# Editing a minibinder against a UPF0102 protein

A lysine on one of the target's strands lay between the starting binder's strand and its long helix, within reach of polar and nonpolar side chains alike. The target was UPF0102 protein UX68_C0028G0016 from the Parcubacteria group, possibly a single domain of it, and the minibinder had 66 residues.

Target: MGRRELGNLGECMAREYLERHGYEVLGQNVRLGKHDEIDLIVRQDRVTVFVEVKTRTSDLFGPPEESITRRKRQSIERAIVTYVRRHPEVKQVRFDVVAVFLPPDGTRTLKHFRAVGGSLAFL

Starting binder: KRKILLEFFLNSPPADVETERFGPGKNKEKQEEYNREADEWASKFLEEMKAFGRRLFFFLILNLSN

Computed backbone of the complex, before any changes:
């Protein structure tokens, strides 16, 4: 299975996980502006959650890969601002990461990092 | 026009992590090894994300407070 196909599987697993845990998926691979994209946008209660999905298929014994590049961080920042400006009904936002581990033996682990950086609420 | 509730942000709980494991691997010892690697990655990832999260949310505050 190639890297693109494993990345697609990771996003599918992340989406299914979030749905099973009560999140409503608002969008997947959401383009916001010319150059920015969010992997998943979901809602739980009144919180709009922006989700980055990271798929790991590397061998077990290496150090962690770079989590998110500076360019990607800046893209996420712009994308969230764009989305919130377009959606005045959004009153609370959060940023999450879902890491999906797909080692060669078929073992599958998902780790959901909630509220990276905290949460914001608006009046 | 948006008014940010800064007290809410300042009192936000720190990031946490939830783990879910799916189905068996080929053998239990290998599965446990992969699980330990994932846990170690998660620990280092949380450490790395402290600065990222602060930057992200200060950016949001600056750009959405009007």
């Amino acid at each position: 299975m190639g890297r693109r196909e494993l990345g697609n599987l990771g996003e599918c697993m992340a989406r299914e996980y979030l749905e099973r845990h009560g999140y409503e998926v608002l969008g997947q691979n959401v383009r916001l502006g010319k150059h920015d994209e969010i992997d998943l946008i979901v809602r739980q209660d009144r919180v709009t959650v922006f989700v980055e999905v990271k798929t790991r298929t590397s061998d077990l014994f290496g150090p962690p890969e770079e989590s998110i590049t500076r360019r990607k961080r800046q893209s996420i920042e712009r994308a969230i601002v764009t989305y919130v400006r377009r959606h005045p009904e959004v009153k609370q936002v959060r940023f999450d990461v879902v890491a999906v581990f797909l080692p060669p033996d078929g073992t599958r682990t998902l780790k959901h990092f909630r509220a990276v950086g905290g949460s914001l609420a608006f009046l | 026009k948006r008014k940010i509730l800064l007290e809410f942000f300042l009192n936000s709980p720190p990031a946490d992590v939830e783990t879910e494991r799916f189905g068996p691997g080929k053998n239990k010892e290998k599965q446990e090894e992969y699980n330990r690697e994932a846990d170690e990655w998660a620990s280092k990832f949380l450490e790395e994300m402290k600065a990222f999260g602060r930057r992200l949310f200060f950016f949001l505050i600056l750009n959405l407070s009007n």

All structures and outcomes were computed, and none was measured. Each design was made from, and compared with, the best so far, called the template.

## 1. T19F

Binder Thr19, in the strand, hydrogen-bonded to and lay against that lysine, target Lys111. With T19F, predicted association was strongly disfavored relative to the template. The phenylalanine lay against target Arg108 and Thr109 instead. A bulky ring without a hydroxyl probably could not fit where the small threonine had met the lysine.

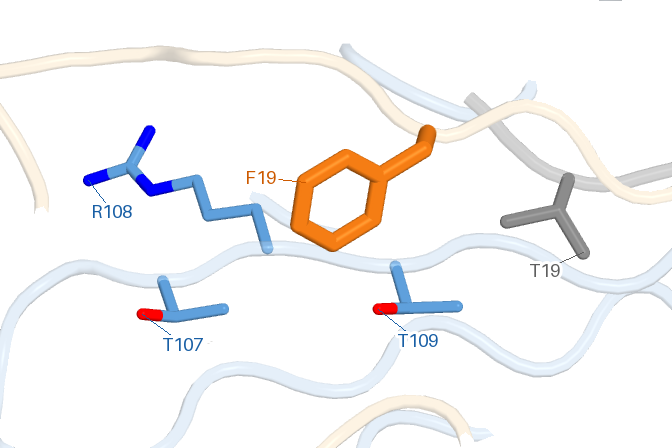
T19F near target Thr107, Arg108 and Thr109, with the old side chain overlaid in gray, the new one in orange and target residues in blue. Here and below, any dashes link polar atoms that lie close in one sampled model; the description keeps to bonds found in a majority of the models.

## 2. V17S

Binder Val17 rested on target Lys111 and Phe113. After V17S, the modelled interface was less stable. Serine made no steady contact, probably being too small and polar to cover the lysine's hydrocarbon stem and the aromatic ring.

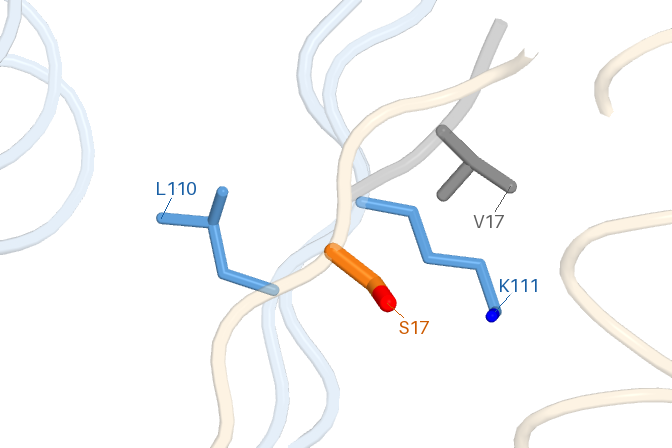
V17S near target Leu110 and Lys111.

## 3. E33M and W41Q

In the binder's long helix, Glu33 had no steady partner, while Trp41 touched target Arg56, Pro64 and Phe101. Together, E33M and W41Q appeared to leave predicted binding about the same, and neither was kept. The methionine reached target Leu60, and the glutamine hydrogen-bonded to target Arg56 and touched Asp59 and Phe101. These contacts may have offset the loss of the large ring.

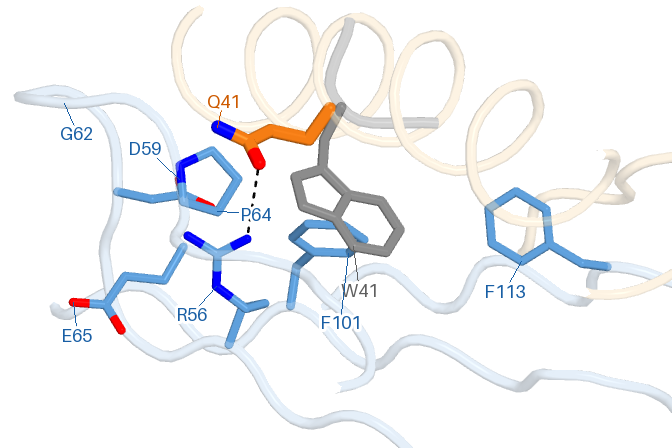
W41Q among target Arg56, Asp59, Pro64 and Phe101.

## 4. K30I

Binder Lys30, in the same helix, only grazed target Asp105. Versus the template, the K30I design was predicted to bind about equally well, and it was set aside. Isoleucine settled against Asp105, but a nonpolar group probably gained little beside a charged loop residue.

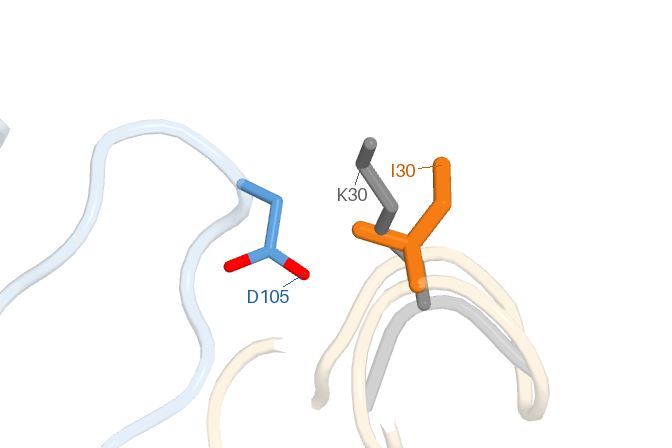
K30I beside target Asp105.

## 5. L5I and E33L

Binder Leu5, in the N-terminal loop, shared a backbone hydrogen bond with target Ala121 and touched Ala121 and Leu123. Binder Glu33 had no steady contact. When L5I and E33L were introduced, the predicted complex was weaker. Ile5 kept only target Leu123, and Leu33 found no partner. Branching close to the backbone may have disturbed the pairing with Ala121, though neither edit was tested alone.

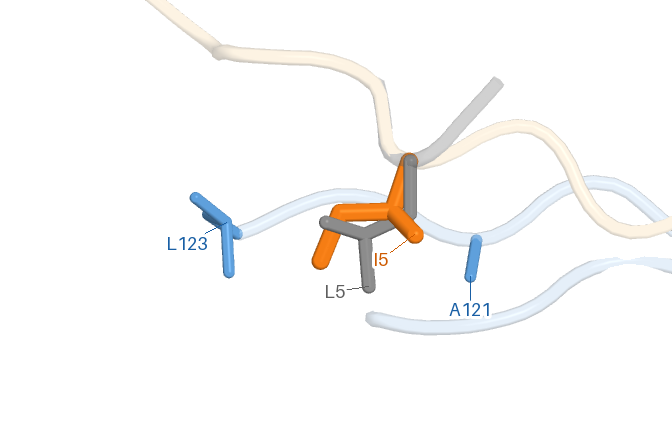
L5I beside target Ala121 and Leu123.

## 6. K44R

Binder Lys44, in the long helix, leaned on target Pro64. The K44R substitution was roughly neutral for predicted affinity and was not kept. Arginine made the same contact, as might be expected of another long, positive side chain.

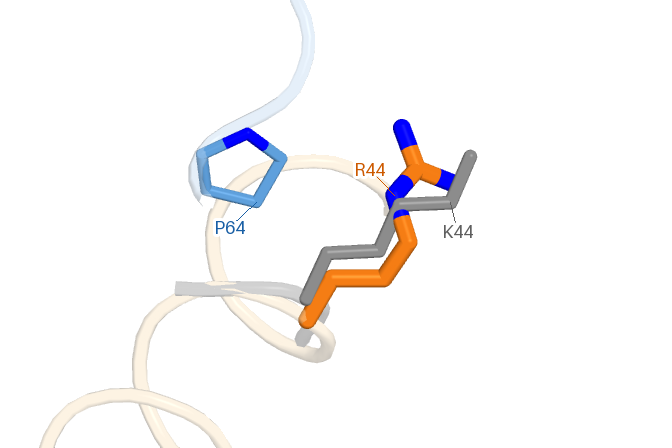
K44R beside target Pro64.

## 7. R2F and F59W

Binder Arg2 hydrogen-bonded to the backbone of target Val84, His87 and Val90, and touched Val84, Pro88 and Phe122. Binder Phe59 lay on Glu77 and Val81 of a target helix. With R2F and F59W, predicted association was disfavored. Phe2 kept only target Phe122, and Trp59 only Glu77. A phenyl ring cannot donate arginine's hydrogen bonds, but either edit could have caused the decline.

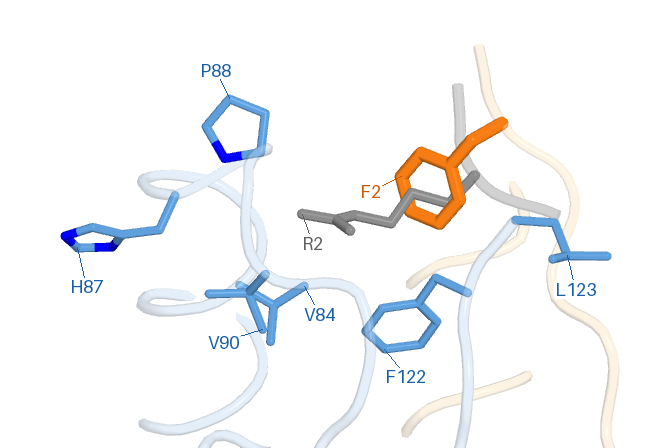
R2F near target Val84, His87, Pro88, Val90 and Phe122.

## 8. F52L

Binder Phe52, in the long helix, sat against target Arg73 and Phe95. After F52L, the interface was predicted to be less stable. Leucine touched target Ile68 and Arg73 but not Phe95, suggesting that being nonpolar was not enough without the ring's reach.

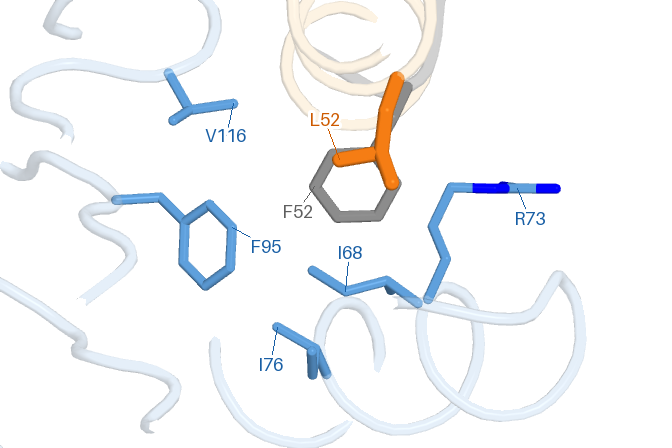
F52L among target Ile68, Arg73 and Phe95.

## 9. F9D

Binder Phe9, in the short helix, covered target Leu120. F9D appeared to impair binding in the prediction. Aspartate merely brushed target Gln92, and neighboring binder Phe8 lost target Gln92 and Ala121. A charge probably suited this nonpolar patch poorly.

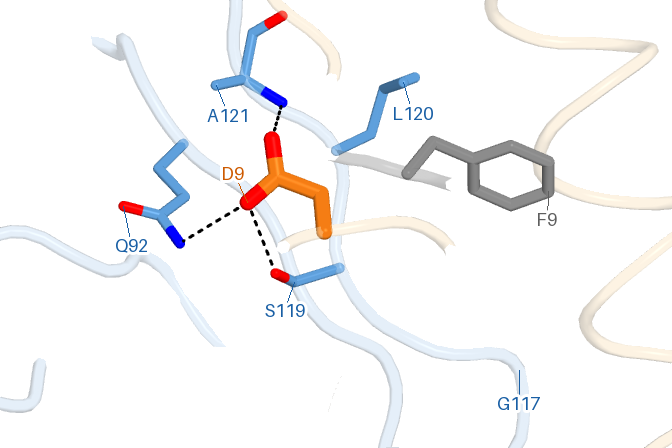
F9D near target Gln92, Leu120 and Ala121.

## 10. R2M and T19Y

Binder Arg2 bonded to the target backbone at Val84, His87 and Val90, and binder Thr19 to target Lys111. Versus the template, the design with R2M and T19Y was predicted to bind far worse. Met2 had no steady contact, and Tyr19 touched Lys111 without a hydrogen bond. The result echoed T19F and was consistent with a ring fitting badly there, although losing the arginine may also have contributed.

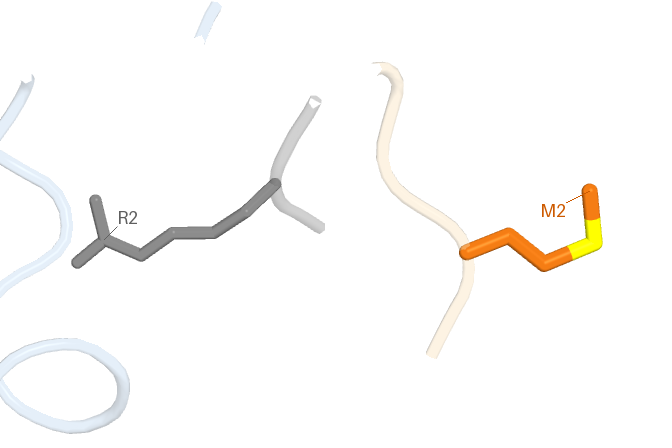
R2M, with no target residue close enough to be drawn.

## 11. E18L and N63D

Binder Glu18 paired its backbone with target His112 and formed a salt bridge with Arg114. Binder Asn63 touched target Val81 and made a backbone hydrogen bond with Arg85. When E18L and N63D were introduced, the modelled complex was weaker. Leu18 kept the pairing but lost the salt bridge, while Asp63 added one with target Arg85. The bridge on the strand may have been worth more, but the edits were not separated.

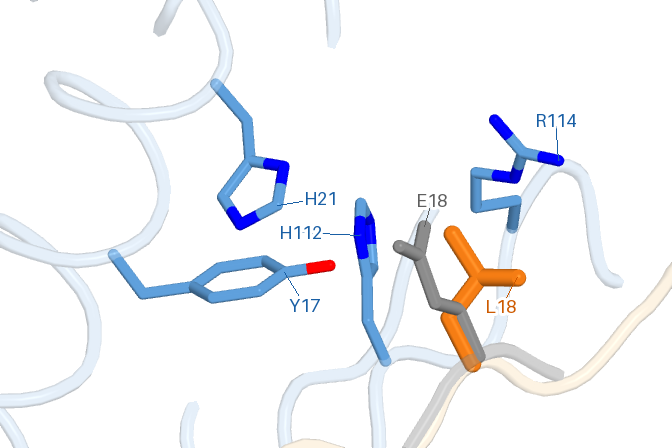
E18L near target His112 and Arg114.

## 12. F52P

Binder Phe52 rested on target Arg73 and Phe95. The F52P substitution greatly reduced predicted affinity. Proline made no steady contact, and even distant binder Arg2 and Lys3 lost partners. Besides removing the aromatic ring, proline probably distorted the helix, since it has no backbone NH to donate.

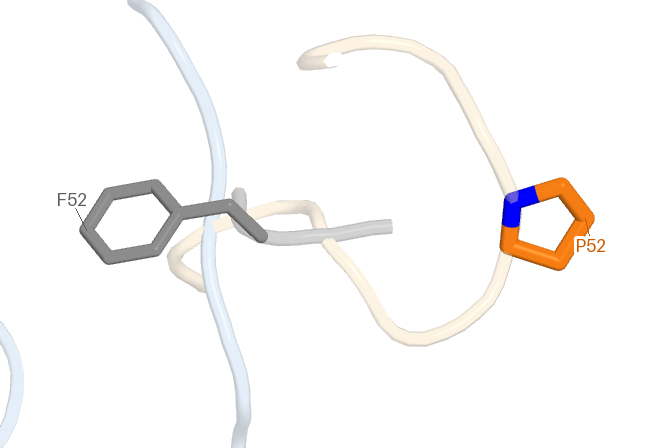
F52P, with no target residue near enough to be shown.

## 13. L5D and R55K

Binder Leu5 paired with the backbone of target Ala121 and touched Leu123, while binder Arg55, in the long helix, grazed target Glu77. With L5D and R55K, predicted association was favored, and this design became the template. Asp5 and Lys55 kept their predecessors' contacts, which therefore did not explain the gain, and neither edit could be credited alone. Unlike isoleucine, aspartate preserved the backbone bond, which may have mattered more than a nonpolar side chain.

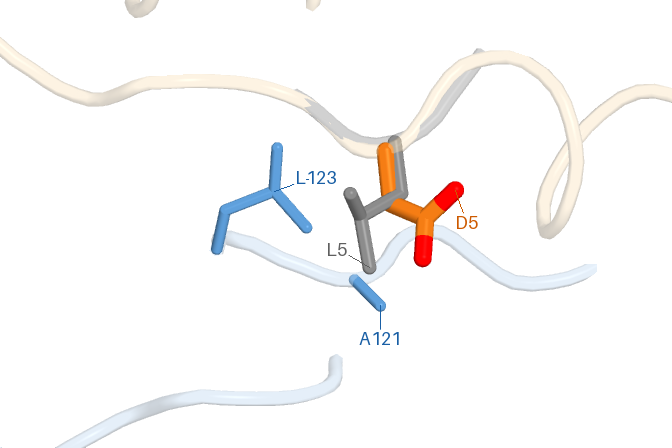
L5D beside target Ala121 and Leu123.

## 14. P24G

Binder Pro24, in the loop after the strand, had no steady contact. After P24G, the modelled interface was more stable, and the edit joined L5D and R55K in the template. The glycine only skimmed target Gly106 and Thr107, but binder Gly23 gained a backbone hydrogen bond with target Arg108. A more flexible loop probably let the strand pairing extend, outweighing contacts lost elsewhere, including those with target Phe61.

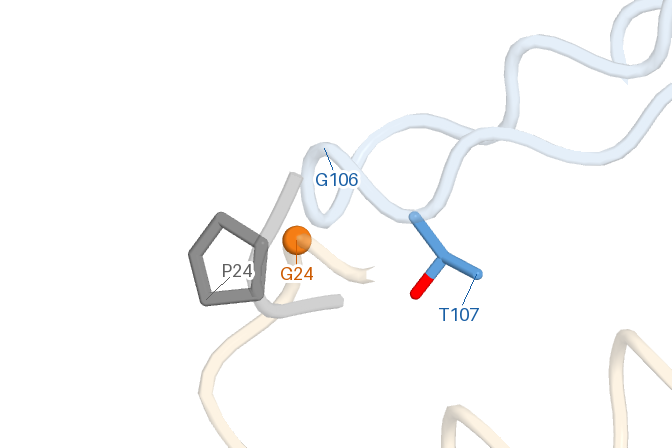
P24G near target Gly106 and Thr107.

## 15. A42I and F59L

In the long helix, binder Ala42 sat against target Lys111 and Phe113, and binder Phe59 against target Glu77 and Val81. Together, A42I and F59L appeared to impair predicted binding severely. Ile42 kept its partners, Leu59 lost Val81, and binder Gly23 lost its bond to target Arg108. Isoleucine may have crowded a space sized for alanine, though its effect could not be separated from that of F59L.

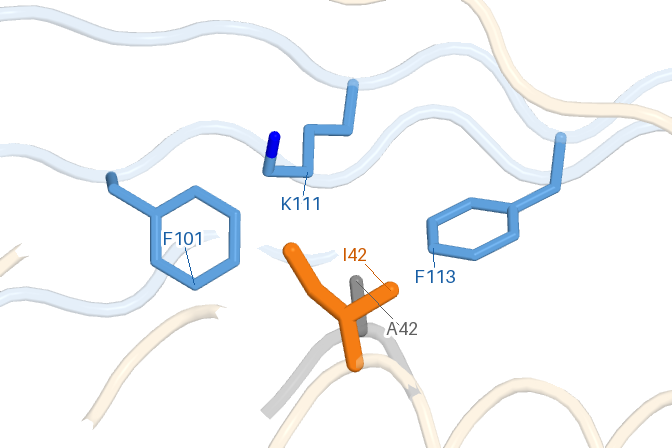
A42I among target Phe101, Lys111 and Phe113.

## 16. E33P

Binder Glu33 still had no steady partner. Versus the template, the E33P design was predicted to bind worse. Proline made no steady contact either, but binder Phe22 lost target Thr109 and binder Gly23 lost its bond to target Arg108. Proline probably strained the helix and shifted the nearby end of the strand.

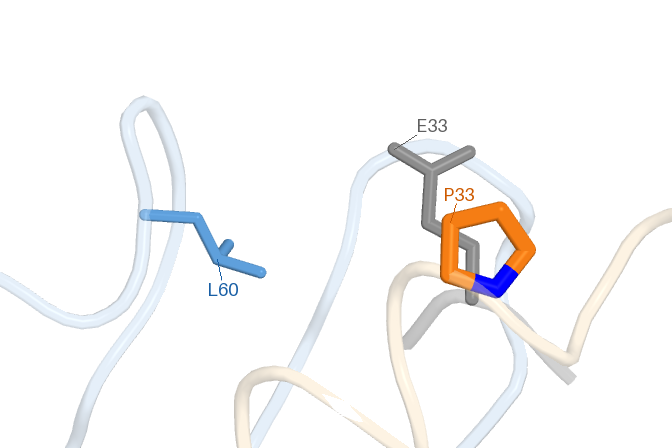
E33P near target Leu60.

## What the target wants

The best design was design 14, which carried L5D, R55K and P24G and was predicted to bind better than the starting binder, with a confidently modelled interface.

Final binder: KRKIDLEFFLNSPPADVETERFGGGKNKEKQEEYNREADEWASKFLEEMKAFGRKLFFFLILNLSN

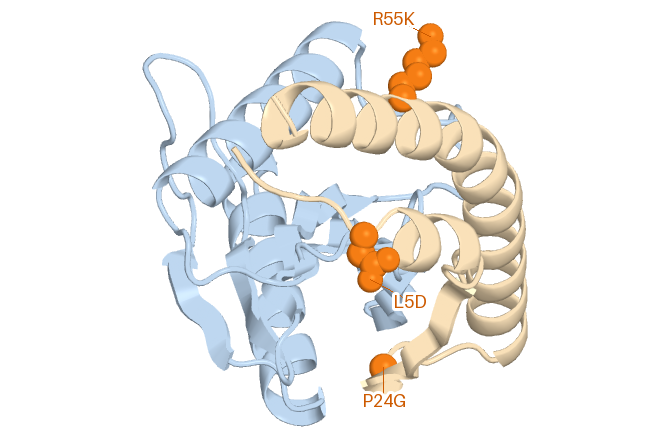
The final complex, with the target in pale blue, the binder in pale orange and side chains that differ from the start as orange spheres.

The predictions favored a binder strand paired along target Arg108 to Arg114, with a flexible glycine at binder position 24. On that strand, they favored nonpolar Val17 against target Lys111 and Phe113, and small, hydrogen-bonding Thr19 against Lys111. Paired edits gave less certain support for acidic Glu18 opposite target Arg114, and for small Ala42 in the helix alongside.

Elsewhere, they favored aromatic rings at binder Phe9, over target Leu120, and binder Phe52, against target Arg73 and Phe95. More tentatively, they favored keeping the binder's hydrogen-bond donor Arg2, Phe59 against target Val81, and the backbone bond from position 5 to target Ala121. Binder positions 30 and 44 tolerated the edits tried, as did 33 and 41 when changed together.

The predictions argued against rings at binder position 19, small polar or charged side chains on the nonpolar patches, and proline within the long helix, even where it faced no target residue.